The target was a Methanopyri tRNA(Phe) 7-((3-amino-3-carboxypropyl)-4-demethylwyosine(37)-N(4))-methyltransferase, or possibly one domain of it: MHWEGEKRRRLKELERAIERGEVDEAAIPVLETLNSFEEYCTTSSCSGRVVVLHEPEVGDKIGSEFVAKWHEPPEPEEVREAVLKAPEEGITWVKAQPPLFHVMCRDLEAAVRLRNIASEAGFKASSIRSVKSSKVIVEILGGERMDVPAKVNGKLTLREKAWDSVVALCNDILRSGHERLSRLVEALKGLSR

The starting binder was a nanobody, numbered sequentially along its chain: QVKLEESGGGLVQAGGSLRLSCAASGRTLSIFVMGWFRQTPGKERELVAAIYMHTDITHYADSVKGRFTISRDNAKSTVYLQMNSLKPEDTAVYYCAAGLNLRFAKYWGPGTQVTVSS

Backbone model:
Amino acid sequence: MHWEGEKRRRLKELERAIERGEVDEAAIPVLETLNSFEEYCTTSSCSGRVVVLHEPEVGDKIGSEFVAKWHEPPEPEEVREAVLKAPEEGITWVKAQPPLFHVMCRDLEAAVRLRNIASEAGFKASSIRSVKSSKVIVEILGGERMDVPAKVNGKLTLREKAWDSVVALCNDILRSGHERLSRLVEALKGLSR
Amino acid sequence: QVKLEESGGGLVQAGGSLRLSCAASGRTLSIFVMGWFRQTPGKERELVAAIYMHTDITHYADSVKGRFTISRDNAKSTVYLQMNSLKPEDTAVYYCAAGLNLRFAKYWGPGTQVTVSS
């Protein structure tokens, strides 16, 4: 009842999120595969994104805000416009972020197995995130990322010609992350034994 | 909204074969698994076979292992149940079901009768 009831509730939430268009289609095969095993239940997902993030000071997570997010490759103009709209004080970043999944695991043994399989499939930053209150959460996380300080105290750091190149690299990382999802699906099939 | 339609049922002699089809139409992103249940009068529906849409992982009831095969056609959102070496005990209404999880399947077909005579 405890585990099965919780998984049922989480799957209903996932179904609603899919219906609302809140789940990346590229993440669907991973979500299906993980939820097909009794001992795993996904709680969040992202297939990767490009973001414009503003920090009032370096490392100020509390004051940080997302100015823009893209789950599909943005045009360089869109990224540049978002950076220009961000607050002048502090640092405005352009980031390419890897795919991420949070998975509730029935026990620690299941969590270790999942983390190891994900790491072997190229998701090297994967970890057991939490064991509090009998809750074991695995974070599956890709290792490819890019962080570019694009505006610092109101001054752009990139020449106008550099925007195409920087955004192209961010988009390559996004596409590489999507391609790795297929490898992850194949590796996760190994959880059936 | 998703709609399921079965076809392929009918009357067959013991030892014979039938192939059931189930086509899904509509918005299918939330369909992770499709499968077949069967029901005889006065009994609850029982899972016969299931297939996951992205991994092809399959599950079969013990009573049909080795005789039935579930498969799918990626391009058409269609699932097939090949039923070989049919026995009178396989007589039932067969229902296609789909969703994120078949324990709580959201979508059901209207059912198709399979009758196996001795």

The site was a helical surface where target L11, L14, I18, I28 and L31 formed a nonpolar patch among charged residues, including E4, R8, E15, E19 and E32. All structures and binding outcomes here were predicted by computer, not measured. Each step modified the incumbent, the best design up to that point.

## Step 1: F32->I

In the binder's CDR1, F32 lay against target L14, I18, I28, L31 and E32. Replacing it with isoleucine made predicted affinity fall sharply. No reliable binding mode emerged, suggesting that a smaller, branched side chain could not cover the patch as the flat ring had.

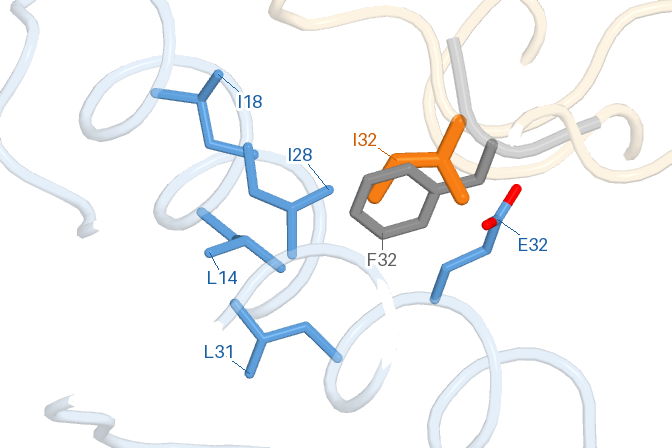
F32->I, with the old side chain gray, the new one orange, and target L14, I18, I28, L31 and E32 blue. These views use one predicted model apiece and draw its polar contacts as dashes; the text follows the consensus of the predictions, so the two can differ.

## Step 2: T55->Q/L100->H

Binder T55, in CDR2, made a backbone hydrogen bond with target E32 and touched K189, while L100, in CDR3, met target L11, L14 and E15. The double replacement ranked far lower. Its placement was uncertain; polar histidine may have suited the leucines poorly, but either change could have been responsible.

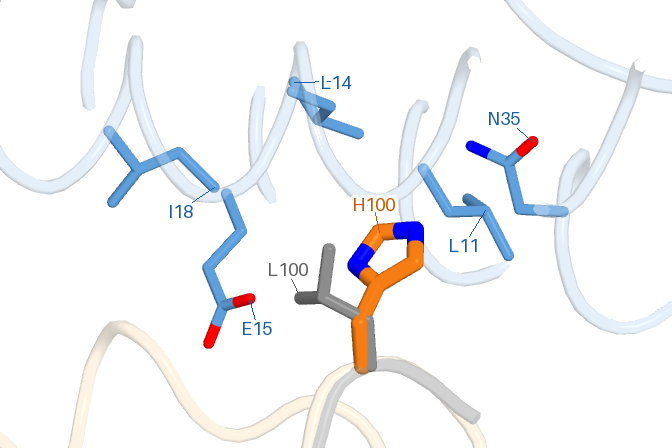
L100->H, overlaid on the incumbent's pose, near target L11, L14 and E15.

## Step 3: S30->T

The CDR1 serine touched only target I18. With threonine there, predicted affinity rose, and the variant became the incumbent. T30 reached target E15 as well as I18, probably because its extra methyl group supplied more packing surface.

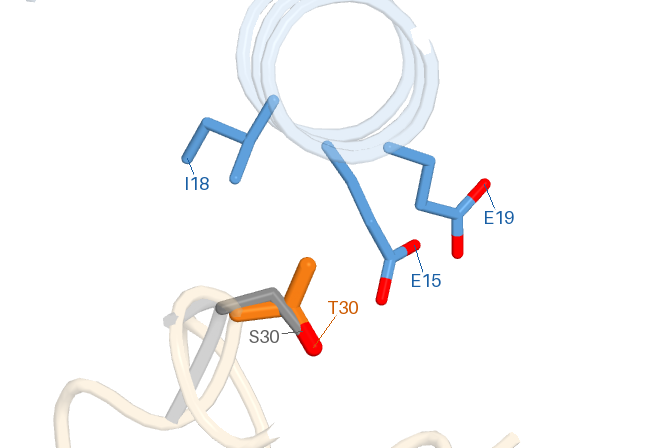
S30->T beside target E15, I18 and E19.

## Step 4: T55->V/L100->R

Binder T55 bonded to target E32 and contacted T33 and K189; L100 rested on target L11, L14 and E15. The variant was expected to be a much weaker binder. It docked differently, with V55 on target T157 and L158, and R100 against target I173 and L169, hydrogen-bonding to the latter's backbone. A charge at the nonpolar patch may have disfavored the original pose, though valine's part was unresolved.

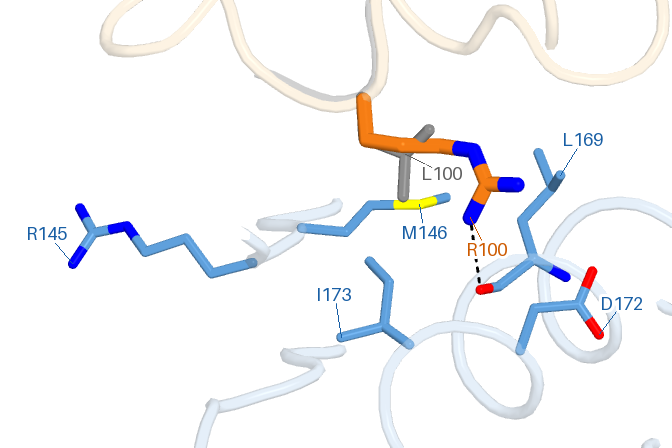
L100->R, with the incumbent overlaid on the variant's pose, near target L169 and I173.

## Step 5: T30->S/Y107->I

Binder T30 contacted target E15 and I18, and Y107 in CDR3 grazed target E15 and E19. This pair ranked lower. S30 retained only I18, I107 made no lasting contact, and binder K106 lost its salt bridge to target E19. Giving up the methyl gained in step 3 plausibly contributed.

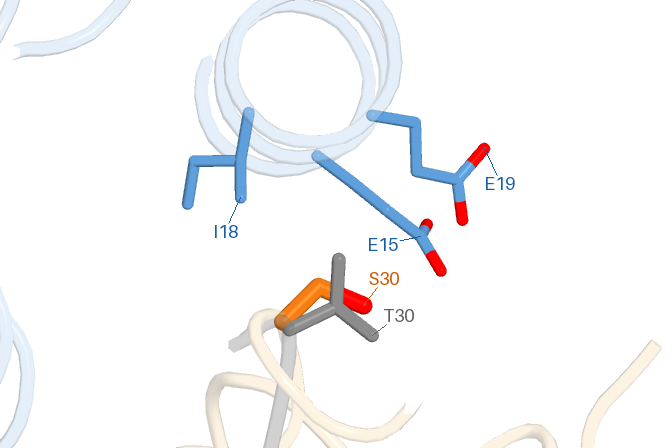
T30->S beside target E15, I18 and E19.

## Step 6: F32->I/F104->W

Binder F32 covered target L14, I18, L31 and E32, while F104 in CDR3 leaned on target R8 and L11. Predicted affinity fell steeply. W104 added target E4 to its contacts, but I32 touched only E32. Leaving the nonpolar patch uncovered was the likely cost, consistent with step 1.

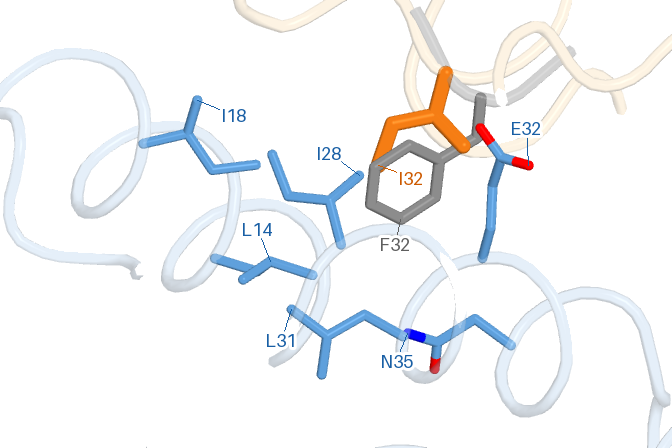
F32->I among target L14, I18, I28, L31 and E32.

## Step 7: M53->L/R103->D

Binder M53 in CDR2 made a backbone hydrogen bond with target E32, and R103 in CDR3 formed a salt bridge with target E4. The ranking was essentially unchanged, so the incumbent stayed. L53 preserved the bond, whereas D103 had no stable partner. The salt bridge therefore seemed dispensable, unless other changes offset its loss.

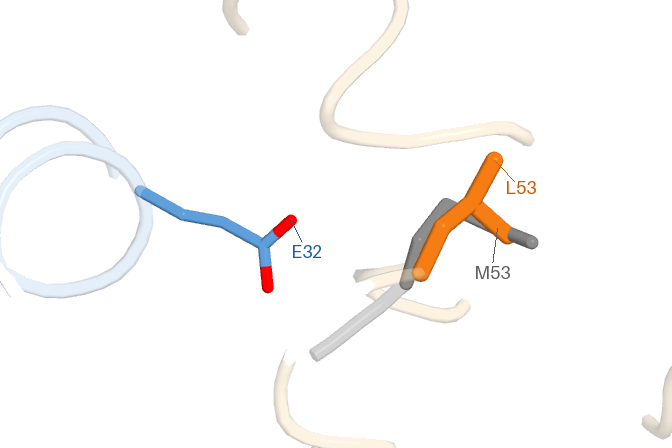
M53->L next to target E32.

## Step 8: L29->S/L100->K

Binder L29 in CDR1 touched target E25 and I28; L100 sat on target L11, L14 and E15. A far weaker binder was predicted. The complex could not be placed with confidence, perhaps because lysine brought a charge against the target's leucines.

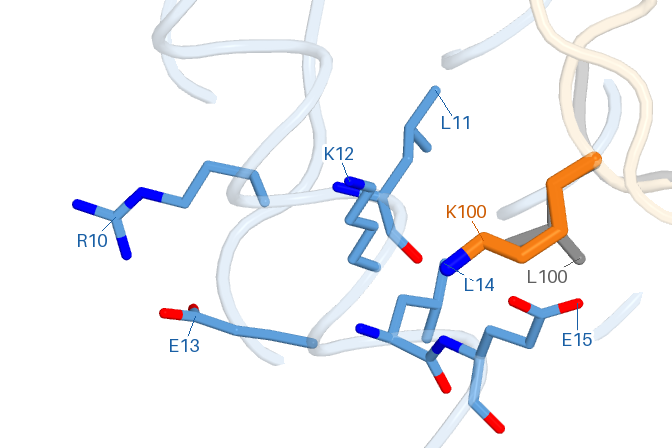
L100->K, overlaid on the incumbent's pose, near target L11, L14 and E15.

## Step 9: F32->Y/L100->Y

Between them, binder F32 and L100 contacted target L11, L14, E15, I18, L31 and E32. With tyrosine at both positions, the design ranked much lower. No dependable pose was found; added bulk or buried hydroxyls at either position could have disrupted the fit.

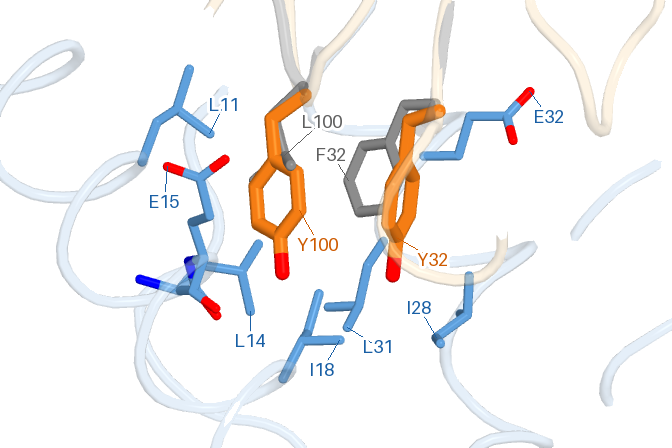
F32->Y/L100->Y, overlaid on the incumbent's pose, near target L11, L14, I18 and L31.

## Step 10: L29->S/F104->Y

Binder L29 met target E25 and I28, and F104 met target R8 and L11. Predicted affinity rose, and both replacements were carried forward. S29 only brushed target I18, while Y104 extended its contacts to target K7, and binder N101 gained a hydrogen bond to the backbone of target N35. Tyrosine may suit this charged rim, although neither replacement was tested alone. That S29 was tolerated here pointed to K100 as the problem in step 8.

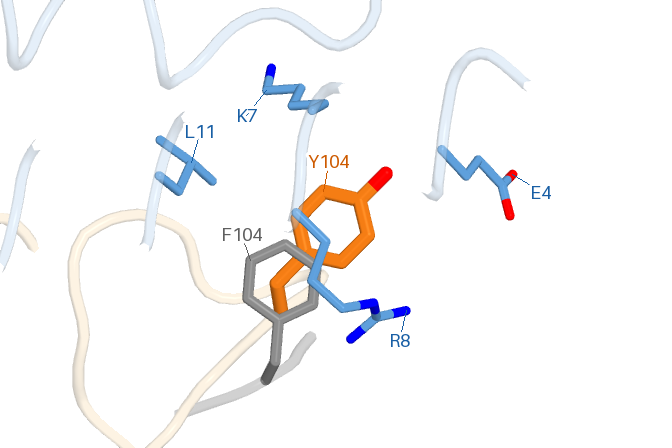
F104->Y beside target E4, K7, R8 and L11.

## Step 11: F32->Q/K106->T

Binder F32 spanned target L14, I18, I28, L31 and E32, and K106 in CDR3 formed a salt bridge with target E15. The pair ranked far below the incumbent. Q32 kept only E32, and T106 scarcely reached E15. Both nonpolar packing and a charge pair had gone, and either loss could have mattered.

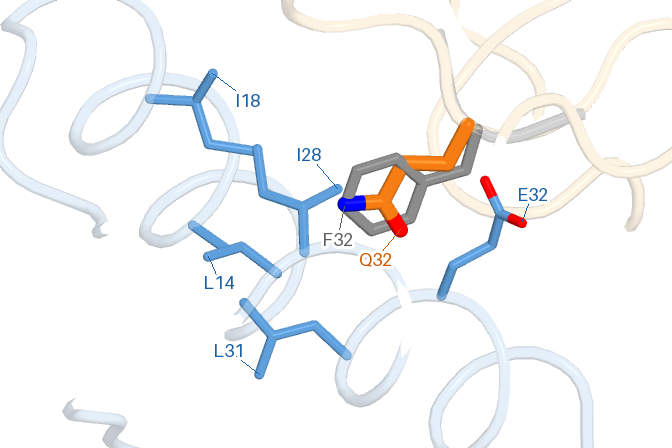
F32->Q among target L14, I18, I28, L31 and E32.

## Step 12: Y52->W

This CDR2 tyrosine rested against target E32 and S36. Tryptophan left predicted affinity about level and was not adopted. It touched the same two residues, so the larger ring apparently found nothing more to grip.

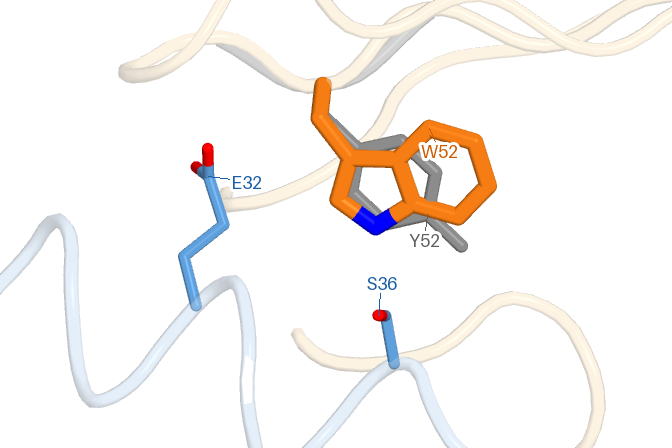
Y52->W beside target E32 and S36.

## Step 13: F32->Y

Binder F32 still contacted target L14, I18, I28, L31 and E32. Adding one hydroxyl gave a design expected to bind much more weakly. No convincing pose remained. Together with the isoleucine result, this suggested a snug nonpolar site that demanded the right shape and could not accommodate a polar tip.

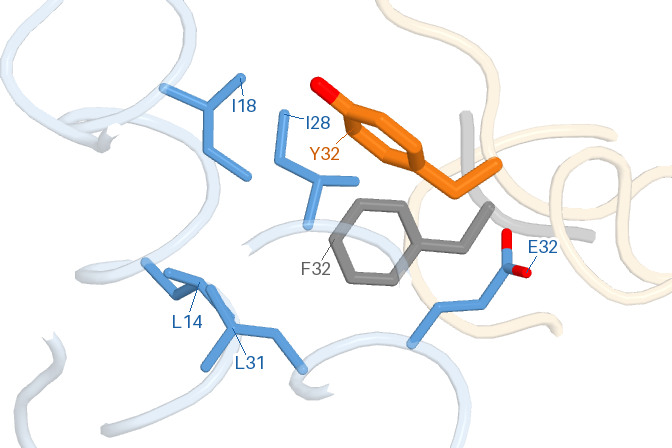
F32->Y, overlaid on the incumbent's pose, near target L14, I18, I28, L31 and E32.

## Step 14: T30->V/Y52->L

Binder T30 now touched target E15, I18 and E19, and Y52 touched target E32 and S36. The variant ranked higher and became the incumbent. Both new side chains kept the same partners, while binder T55 gained packing against target E32 and binder M53 lost its bond to it. Valine, shaped like threonine but nonpolar, may have suited I18 better, but the contacts did not clearly explain the gain or assign it to one replacement.

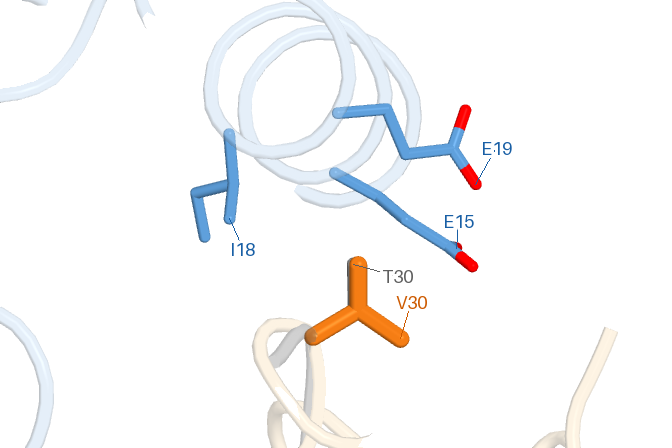
T30->V beside target E15, I18 and E19.

## Step 15: L52->V

Binder L52 lay against target E32 and S36. Shortening it to valine lowered predicted affinity greatly. V52 no longer reached S36, binder T55 lost its hydrogen bonds to target E32, and binder H54 left target I28. Tyrosine, tryptophan and leucine had all reached S36, so valine was probably too short to seat the loop properly.

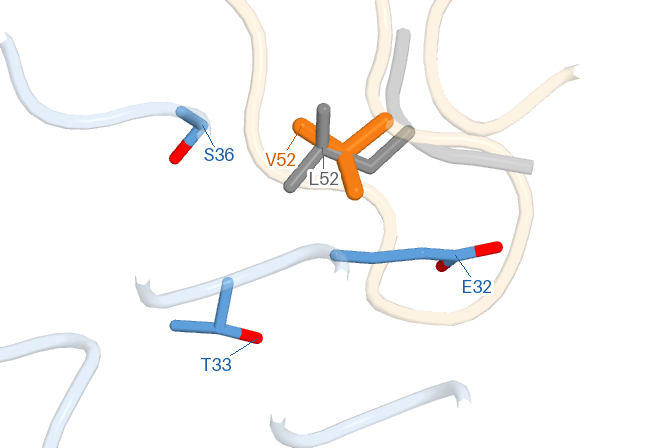
L52->V near target E32, T33 and S36.

## Step 16: L100->E

Binder L100 remained against target L11, L14 and E15. The glutamate variant ranked far lower. It had no trustworthy pose, plausibly because a carboxylate would be buried against leucines and repelled by E15. Every variant with a more polar residue here had fared badly, though only this one isolated the position.

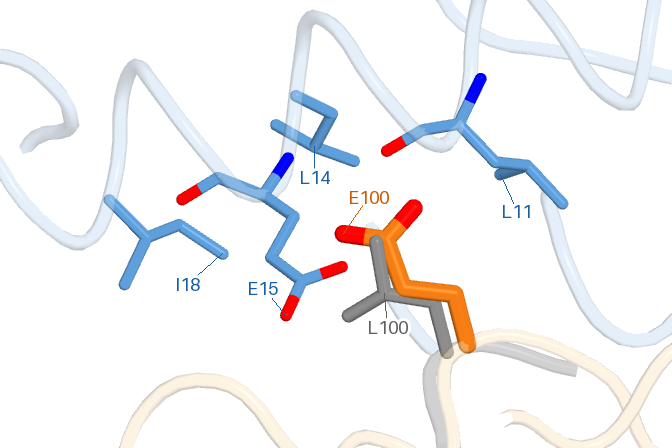
L100->E, overlaid on the incumbent's pose, near target L11, L14, E15 and I18.

## What the target wants

The best design came from step 14 and carried L29->S/S30->V/Y52->L/F104->Y relative to the start. It ranked far above the starting nanobody and had a confidently predicted interface.

Its sequence was: QVKLEESGGGLVQAGGSLRLSCAASGRTSVIFVMGWFRQTPGKERELVAAILMHTDITHYADSVKGRFTISRDNAKSTVYLQMNSLKPEDTAVYYCAAGLNLRYAKYWGPGTQVTVSS

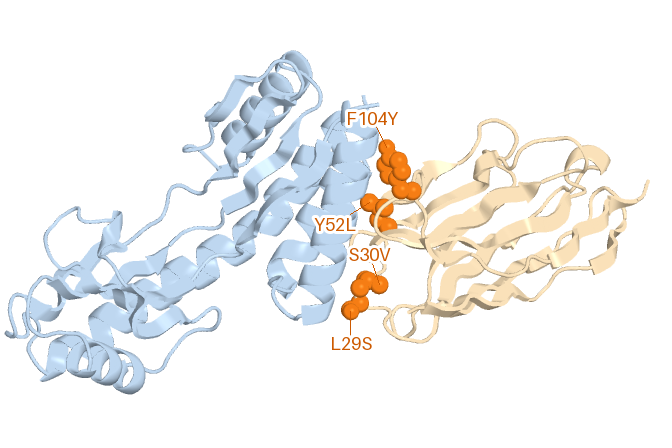
The final complex, with the target pale blue, the binder pale orange, and side chains differing from the start as orange spheres.

The predictions favored a nonpolar core, with binder F32 over target L14, I18, I28 and L31, and binder L100 against target L11 and L14. Beside it, they favored a small branched residue, threonine or valine, at binder position 30 facing target I18. Binder position 52 needed enough length to reach target S36, which leucine supplied without a ring.

Polar contacts surrounded this core. Binder H54 and T55 hydrogen-bonded to target E32, binder K106 and Y107 engaged target E15, and binder Y104 lay along target E4, K7 and R8, although their individual contributions were not isolated. Binder positions 29, 53 and 103 appeared more permissive. The predictions argued against altering binder F32 even conservatively, placing polar or charged groups at position 100, or shortening position 52 to valine.